The target is a YtkA-like domain-containing protein from Bacillaceae.

Target sequence: MEVISTNTKSKDQDISMTLHHSVKNQDIYVECIVTPNFKFKENSKAKKEGEGQVIVYVDNKKWGSFAKGAFILKGVPKGEHILTVKLLHNDETEYGVEQTIQVEI

Starting antibody Fv: VH: EVQLVESGGGLVQPGGSLRLSCAASGFTISDDIIHWVRQAPGKGLEWVASIDLVLGSISYADSVKGRFTISADTSKNTAYLQMNSLRAEDTAVYYCARSGNTPGSYAAGYWGQGTLVTVSS VL: DIQMTQSPSSLSASVGDRVTITCRASQSIRTTLAWYQQKPGKAPKLLIYSARKLASGVPSRFSGSRSGTDFTLTISSLQPEDFATYYCQQVGLGSNQTSTFGQGTKVEIK

All structures and binding outcomes here are predictions, with no experimental measurements behind them.

The first variant carried heavy-chain S105R in CDR-H3 (numbering runs sequentially along each chain), where the serine had only grazed target I82. Think of this replacement as a large downgrade to predicted binding. No reliable pose emerged, though arginine may simply have been too bulky. The starting design remained the parent, the best design so far.

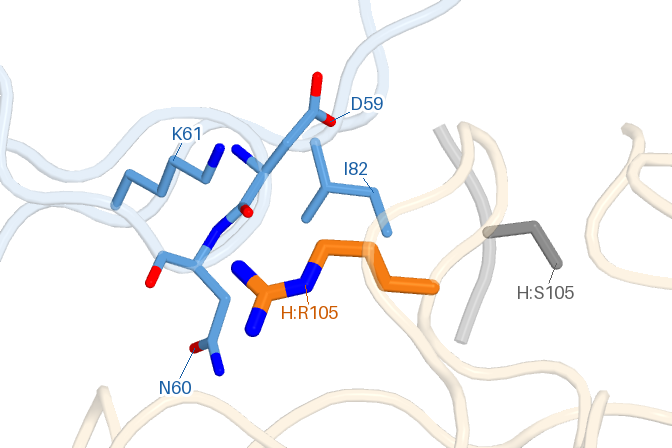
Heavy-chain S105R is overlaid on the parent's pose, with the old side chain gray, the new one orange and target D59, N60, K61 and I82 blue. In every panel, a dashed line is a polar contact in that particular model; the text counts only contacts that most of the models share.

Heavy-chain V54Q changed a CDR-H2 valine that rested against target Y57 and N60. It left the predicted hold far looser than the parent's. The variant could not be placed with confidence; a longer, polar side chain probably suited this spot less than compact valine did.

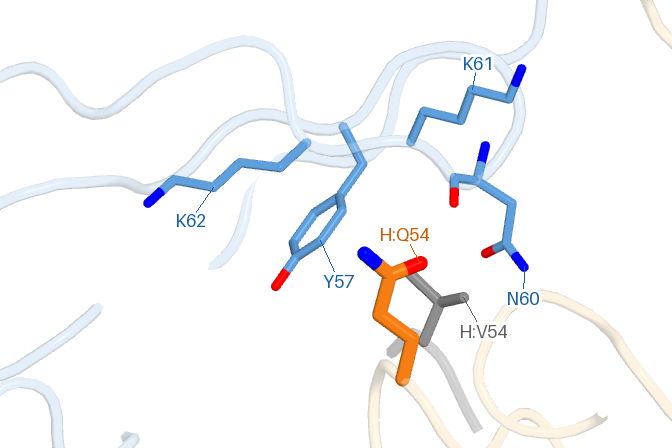
Heavy-chain V54Q is overlaid on the parent's pose near target Y57, N60, K61 and K62.

Next came heavy-chain L55T + light-chain S50Y. The leucine had lain against target Y57, T84 and K86, with a backbone hydrogen bond to K86, while the serine brushed target E80. As for predicted binding, the pair hurt it badly. With no dependable pose and two simultaneous changes, neither replacement could be blamed individually.

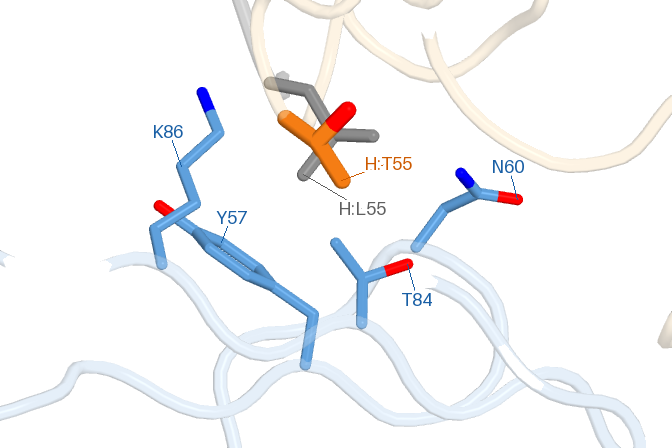
Heavy-chain L55T is shown with target Y57, N60, T84 and K86.

Heavy-chain Y106K replaced a CDR-H3 tyrosine that leaned on target N60 and I82. With this change, the complex was expected to form about as readily as before, and the parent stayed. Lysine still reached I82, suggesting that its long hydrocarbon stem could stand in for the ring.

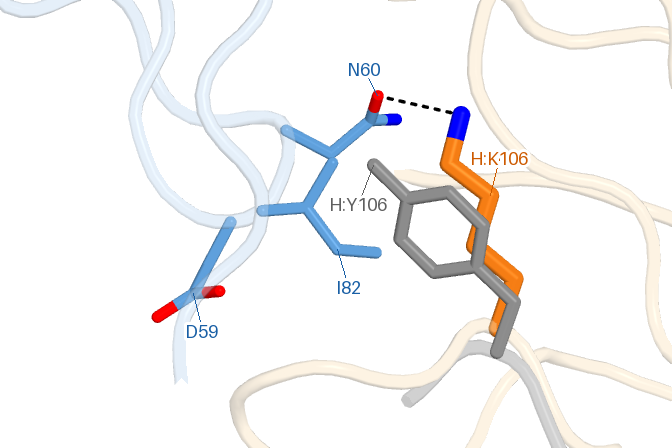
Heavy-chain Y106K is shown with target D59, N60 and I82.

Heavy-chain D52N altered a CDR-H2 aspartate that hydrogen-bonded to target N60. When binding was examined, the computed result was a gain, and this variant became the parent. Asparagine kept the bond, and heavy-chain Y106 gained one to the backbone of N60. A neutral amide may have been easier to bury than a charge, particularly with target D59 next to N60.

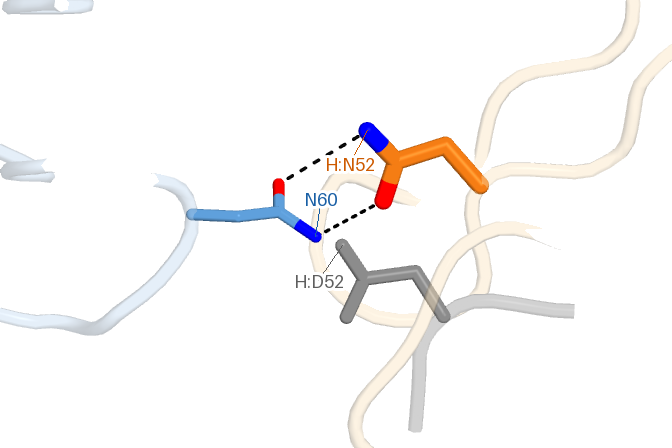
Heavy-chain D52N is shown beside target N60.

Heavy-chain G56R replaced a CDR-H2 glycine that skimmed target T6 and N7. The estimate was that binding hardly changed, so the parent stood. Arginine only brushed N7, apparently adding little to the interface.

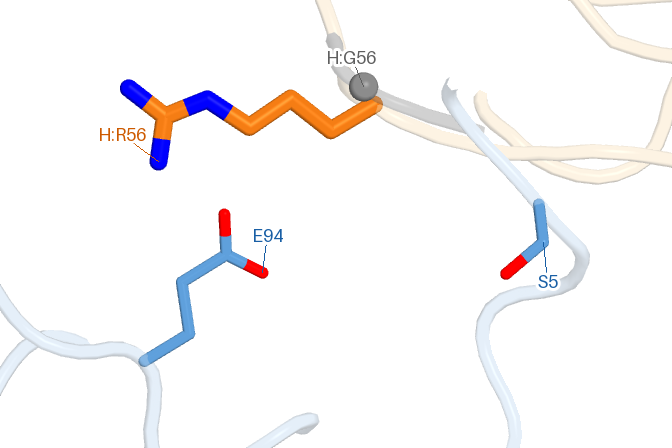
Heavy-chain G56R is shown with target S5 and E94.

Heavy-chain I58Q changed a CDR-H2 isoleucine that sat against target I4. Think of it as neutral for predicted binding; it was not kept. Glutamine found no lasting contact and the pose shifted, so the I4 contact seemed dispensable.

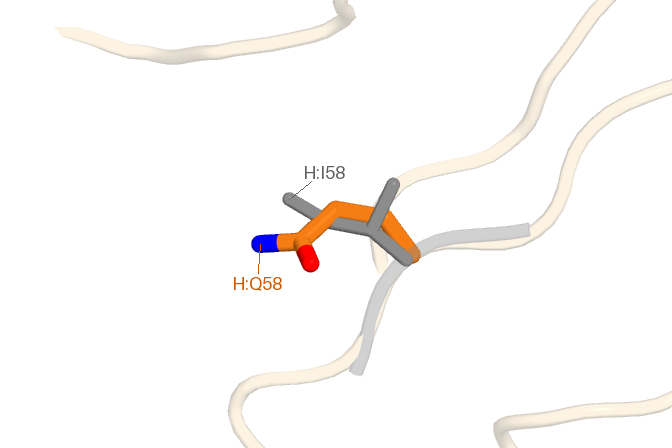
Heavy-chain I58Q is shown with the parent overlaid on the new pose and no target residue near enough to draw.

Heavy-chain Y106I + light-chain T31Y altered two loops. The tyrosine had contacted target D59, N60 and I82 and bonded to the N60 backbone, while the CDR-L1 threonine hydrogen-bonded to target E80 and Q102. The pair left the modelled grip far looser. No trustworthy pose resulted, and disrupting either set of contacts could have been responsible.

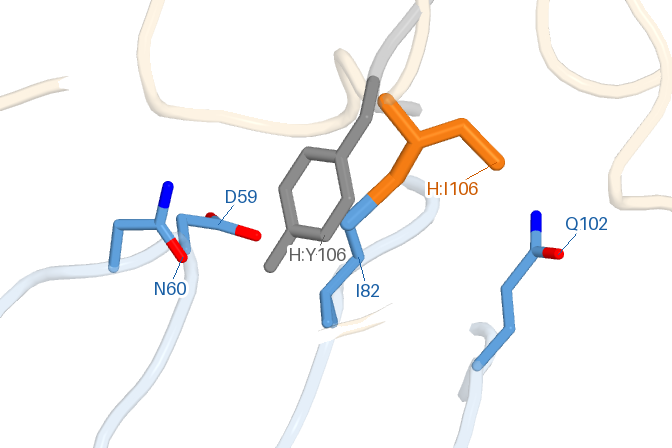
Heavy-chain Y106I is shown with target D59, N60, I82 and Q102.

Heavy-chain L55T + G56R changed the leucine lying against target Y57, T84 and K86 and the glycine skimming T6 and N7. Turning to predicted binding, the pair helped, and both replacements entered the parent.

Threonine retained the Y57 contact and the backbone hydrogen bond to K86, while arginine formed a salt bridge with target E94. New hydrogen bonds joined heavy-chain S57 to target E98, the light-chain T31 backbone to target Q102, and the backbones of light-chain G94 and target T100. Heavy-chain Y106 lost its bond to target N60, light-chain S95 its backbone bond to E98, and light-chain L93 its contact with Q102.

Since G56R alone had been neutral, the smaller threonine may have let the interface resettle, perhaps with arginine's help. Its tolerance here also cast suspicion on light-chain S50Y in the earlier pairing.

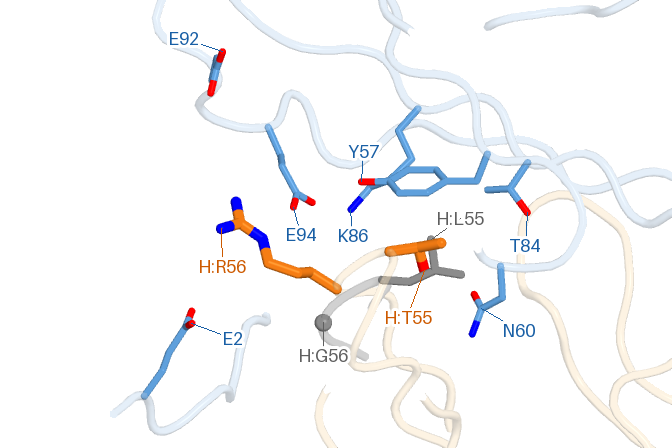
Heavy-chain L55T + G56R is shown with target residues including Y57, T84, K86 and E94.

Heavy-chain G104H replaced a CDR-H3 glycine in light contact with target D59, E80, H81, I82 and Q102. With histidine there, the complex was predicted to form about as readily, so glycine stayed. Histidine pressed against D59 and hydrogen-bonded to it, a benefit perhaps offset by reduced backbone freedom.

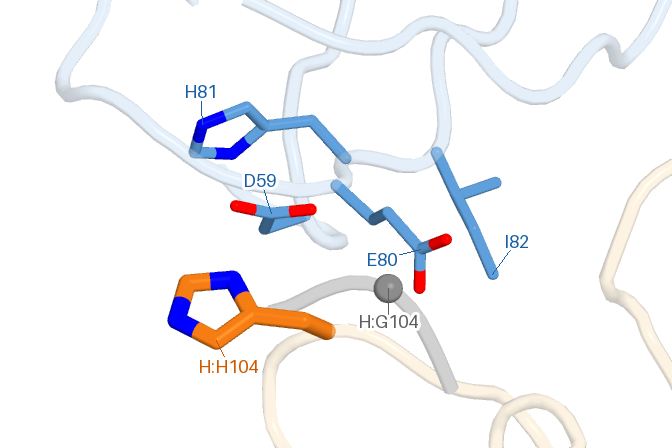
Heavy-chain G104H is shown with target D59, E80, H81 and I82.

Heavy-chain Y106I was then tried alone, in a parent whose tyrosine rested on target I82. The computed result for binding was a large loss. Isoleucine made no sustained target contact, suggesting that hydrophobicity was of little use without reach.

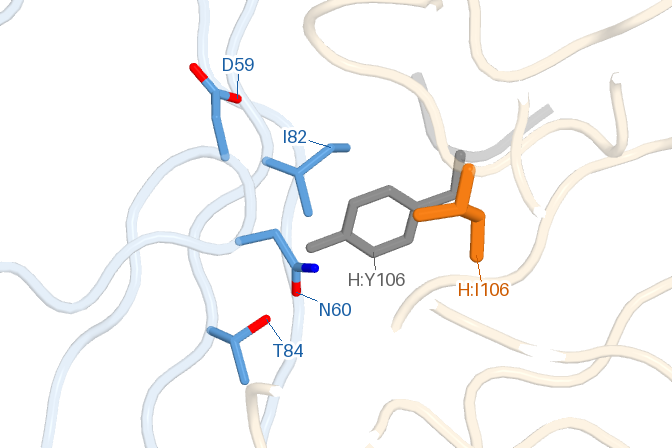
Heavy-chain Y106I is shown with target D59, N60, I82 and T84.

Heavy-chain Y106T replaced the same tyrosine over target I82. The model estimated that it greatly diminished binding. Threonine also failed to maintain contact. Both isoleucine and threonine are short and branch close to the backbone, which plausibly explained why they fared worse than the longer lysine had in an earlier parent.

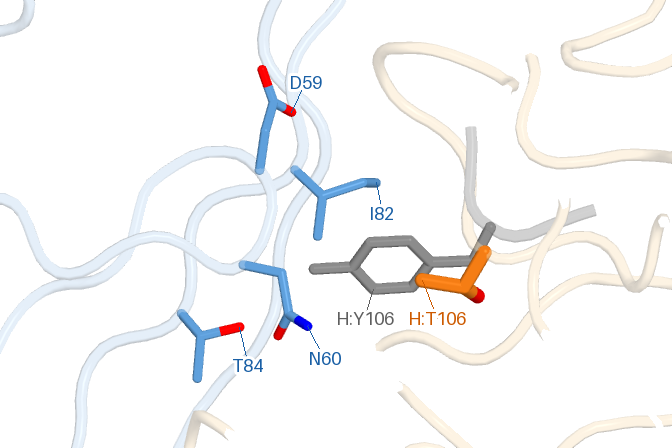
Heavy-chain Y106T is shown with target D59, N60, I82 and T84.

Heavy-chain I51R + light-chain T31D changed an isoleucine touching target I4 and the threonine bonded to target E80 and Q102. Think of the pair as a downgrade to predicted binding. Arginine found no steady partner, and aspartate put a negative charge near E80. Heavy-chain R56 lay against target E94 but close to the like-charged K86, heavy-chain I58 lost contact with target S5, and the heavy-chain G104 backbone gained a bond to Q102. Charge repulsion was a likely contributor, although neither replacement was tested alone.

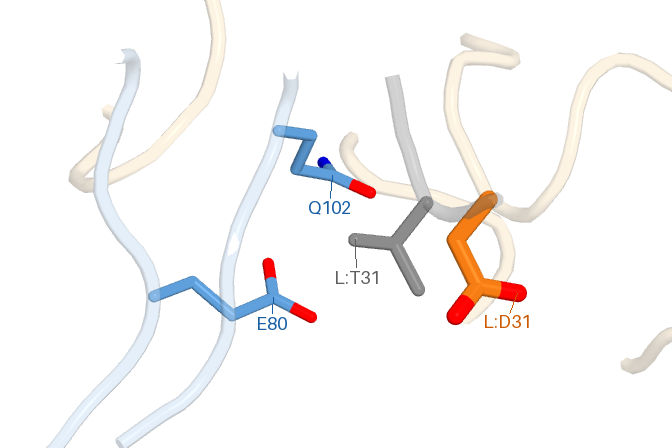
Light-chain T31D is shown with target E80 and Q102.

Heavy-chain R56G + G109A changed the arginine paired with target E94 and a CDR-H3 glycine with no regular target contact. The pair left the predicted hold about as it was, and the parent was retained. The restored glycine merely grazed target K86, and alanine made no lasting contact. The salt bridge therefore seemed inessential, unless alanine compensated indirectly.

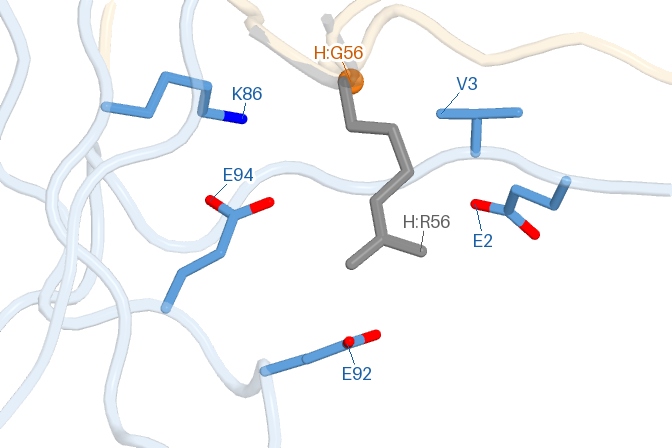
Heavy-chain R56G is shown with target E2, V3, K86, E92 and E94.

Heavy-chain D32S replaced a CDR-H1 aspartate that scarcely reached target N60. As for predicted binding, it helped, and the variant became the parent. Serine touched N60 just as lightly, so the contacts did not explain the gain. Removing a negative charge facing a rather acidic surface was one possible reason.

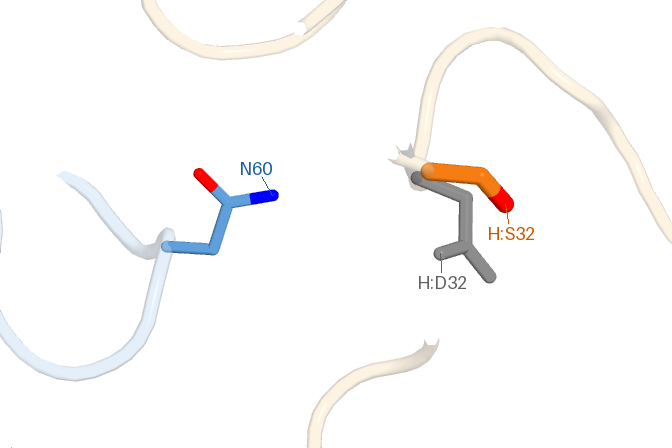
Heavy-chain D32S is shown beside target N60.

Heavy-chain V54I enlarged the valine lying against target Y57 and N60. With this change, the complex was expected to form less readily, and valine stayed. Isoleucine kept both contacts, and hydrogen bonds appeared from the heavy-chain R56 backbone to target K86 and from heavy-chain Y106 to N60. These contacts did not account for the loss, but together with V54Q the result suggested a tight size limit.

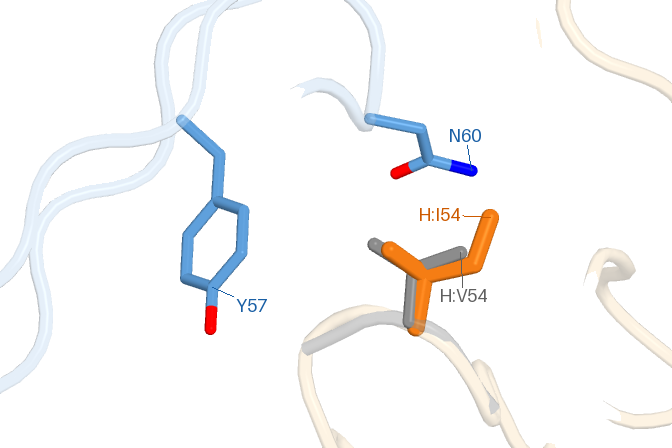
Heavy-chain V54I is shown with target Y57 and N60.

The best design overall carried heavy-chain D32S + D52N + L55T + G56R and an unchanged light chain. It was predicted to bind far better than the starting design, with a confidently modelled interface.

Final sequence: VH: EVQLVESGGGLVQPGGSLRLSCAASGFTISDSIIHWVRQAPGKGLEWVASINLVTRSISYADSVKGRFTISADTSKNTAYLQMNSLRAEDTAVYYCARSGNTPGSYAAGYWGQGTLVTVSS VL: DIQMTQSPSSLSASVGDRVTITCRASQSIRTTLAWYQQKPGKAPKLLIYSARKLASGVPSRFSGSRSGTDFTLTISSLQPEDFATYYCQQVGLGSNQTSTFGQGTKVEIK

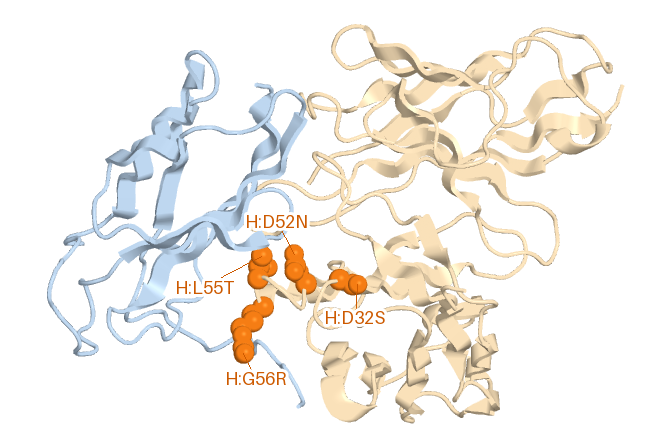
The final complex is shown with the target pale blue, the binder pale orange and the side chains that differ from the start as orange spheres.

Around target Y57, N60 and I82, the predictions favored a neutral hydrogen-bonding amide at heavy-chain 52, a compact valine at 54, and a side chain at 106 long enough to reach I82. They also preferred serine to aspartate at heavy-chain 32. Threonine at heavy-chain 55 was favored alongside arginine at 56, although the salt bridge appeared optional.

Along target E98 to Q102, the final model relied on hydrogen bonds from heavy-chain S57 and G104 and light-chain R30, T31, G94 and Q97, with packing from light-chain T32 and L93. Target E80 was met by the small, polar light-chain T31 and the positive light-chain K53. Most of these positions were never varied, so their preferences remained untested.

The predictions argued against enlarging heavy-chain 54, placing arginine at heavy-chain 105, or using short, branched residues at heavy-chain 106. Less certainly, because the evidence came from paired replacements, they disfavored aspartate or tyrosine at light-chain 31, tyrosine at light-chain 50 and arginine at heavy-chain 51.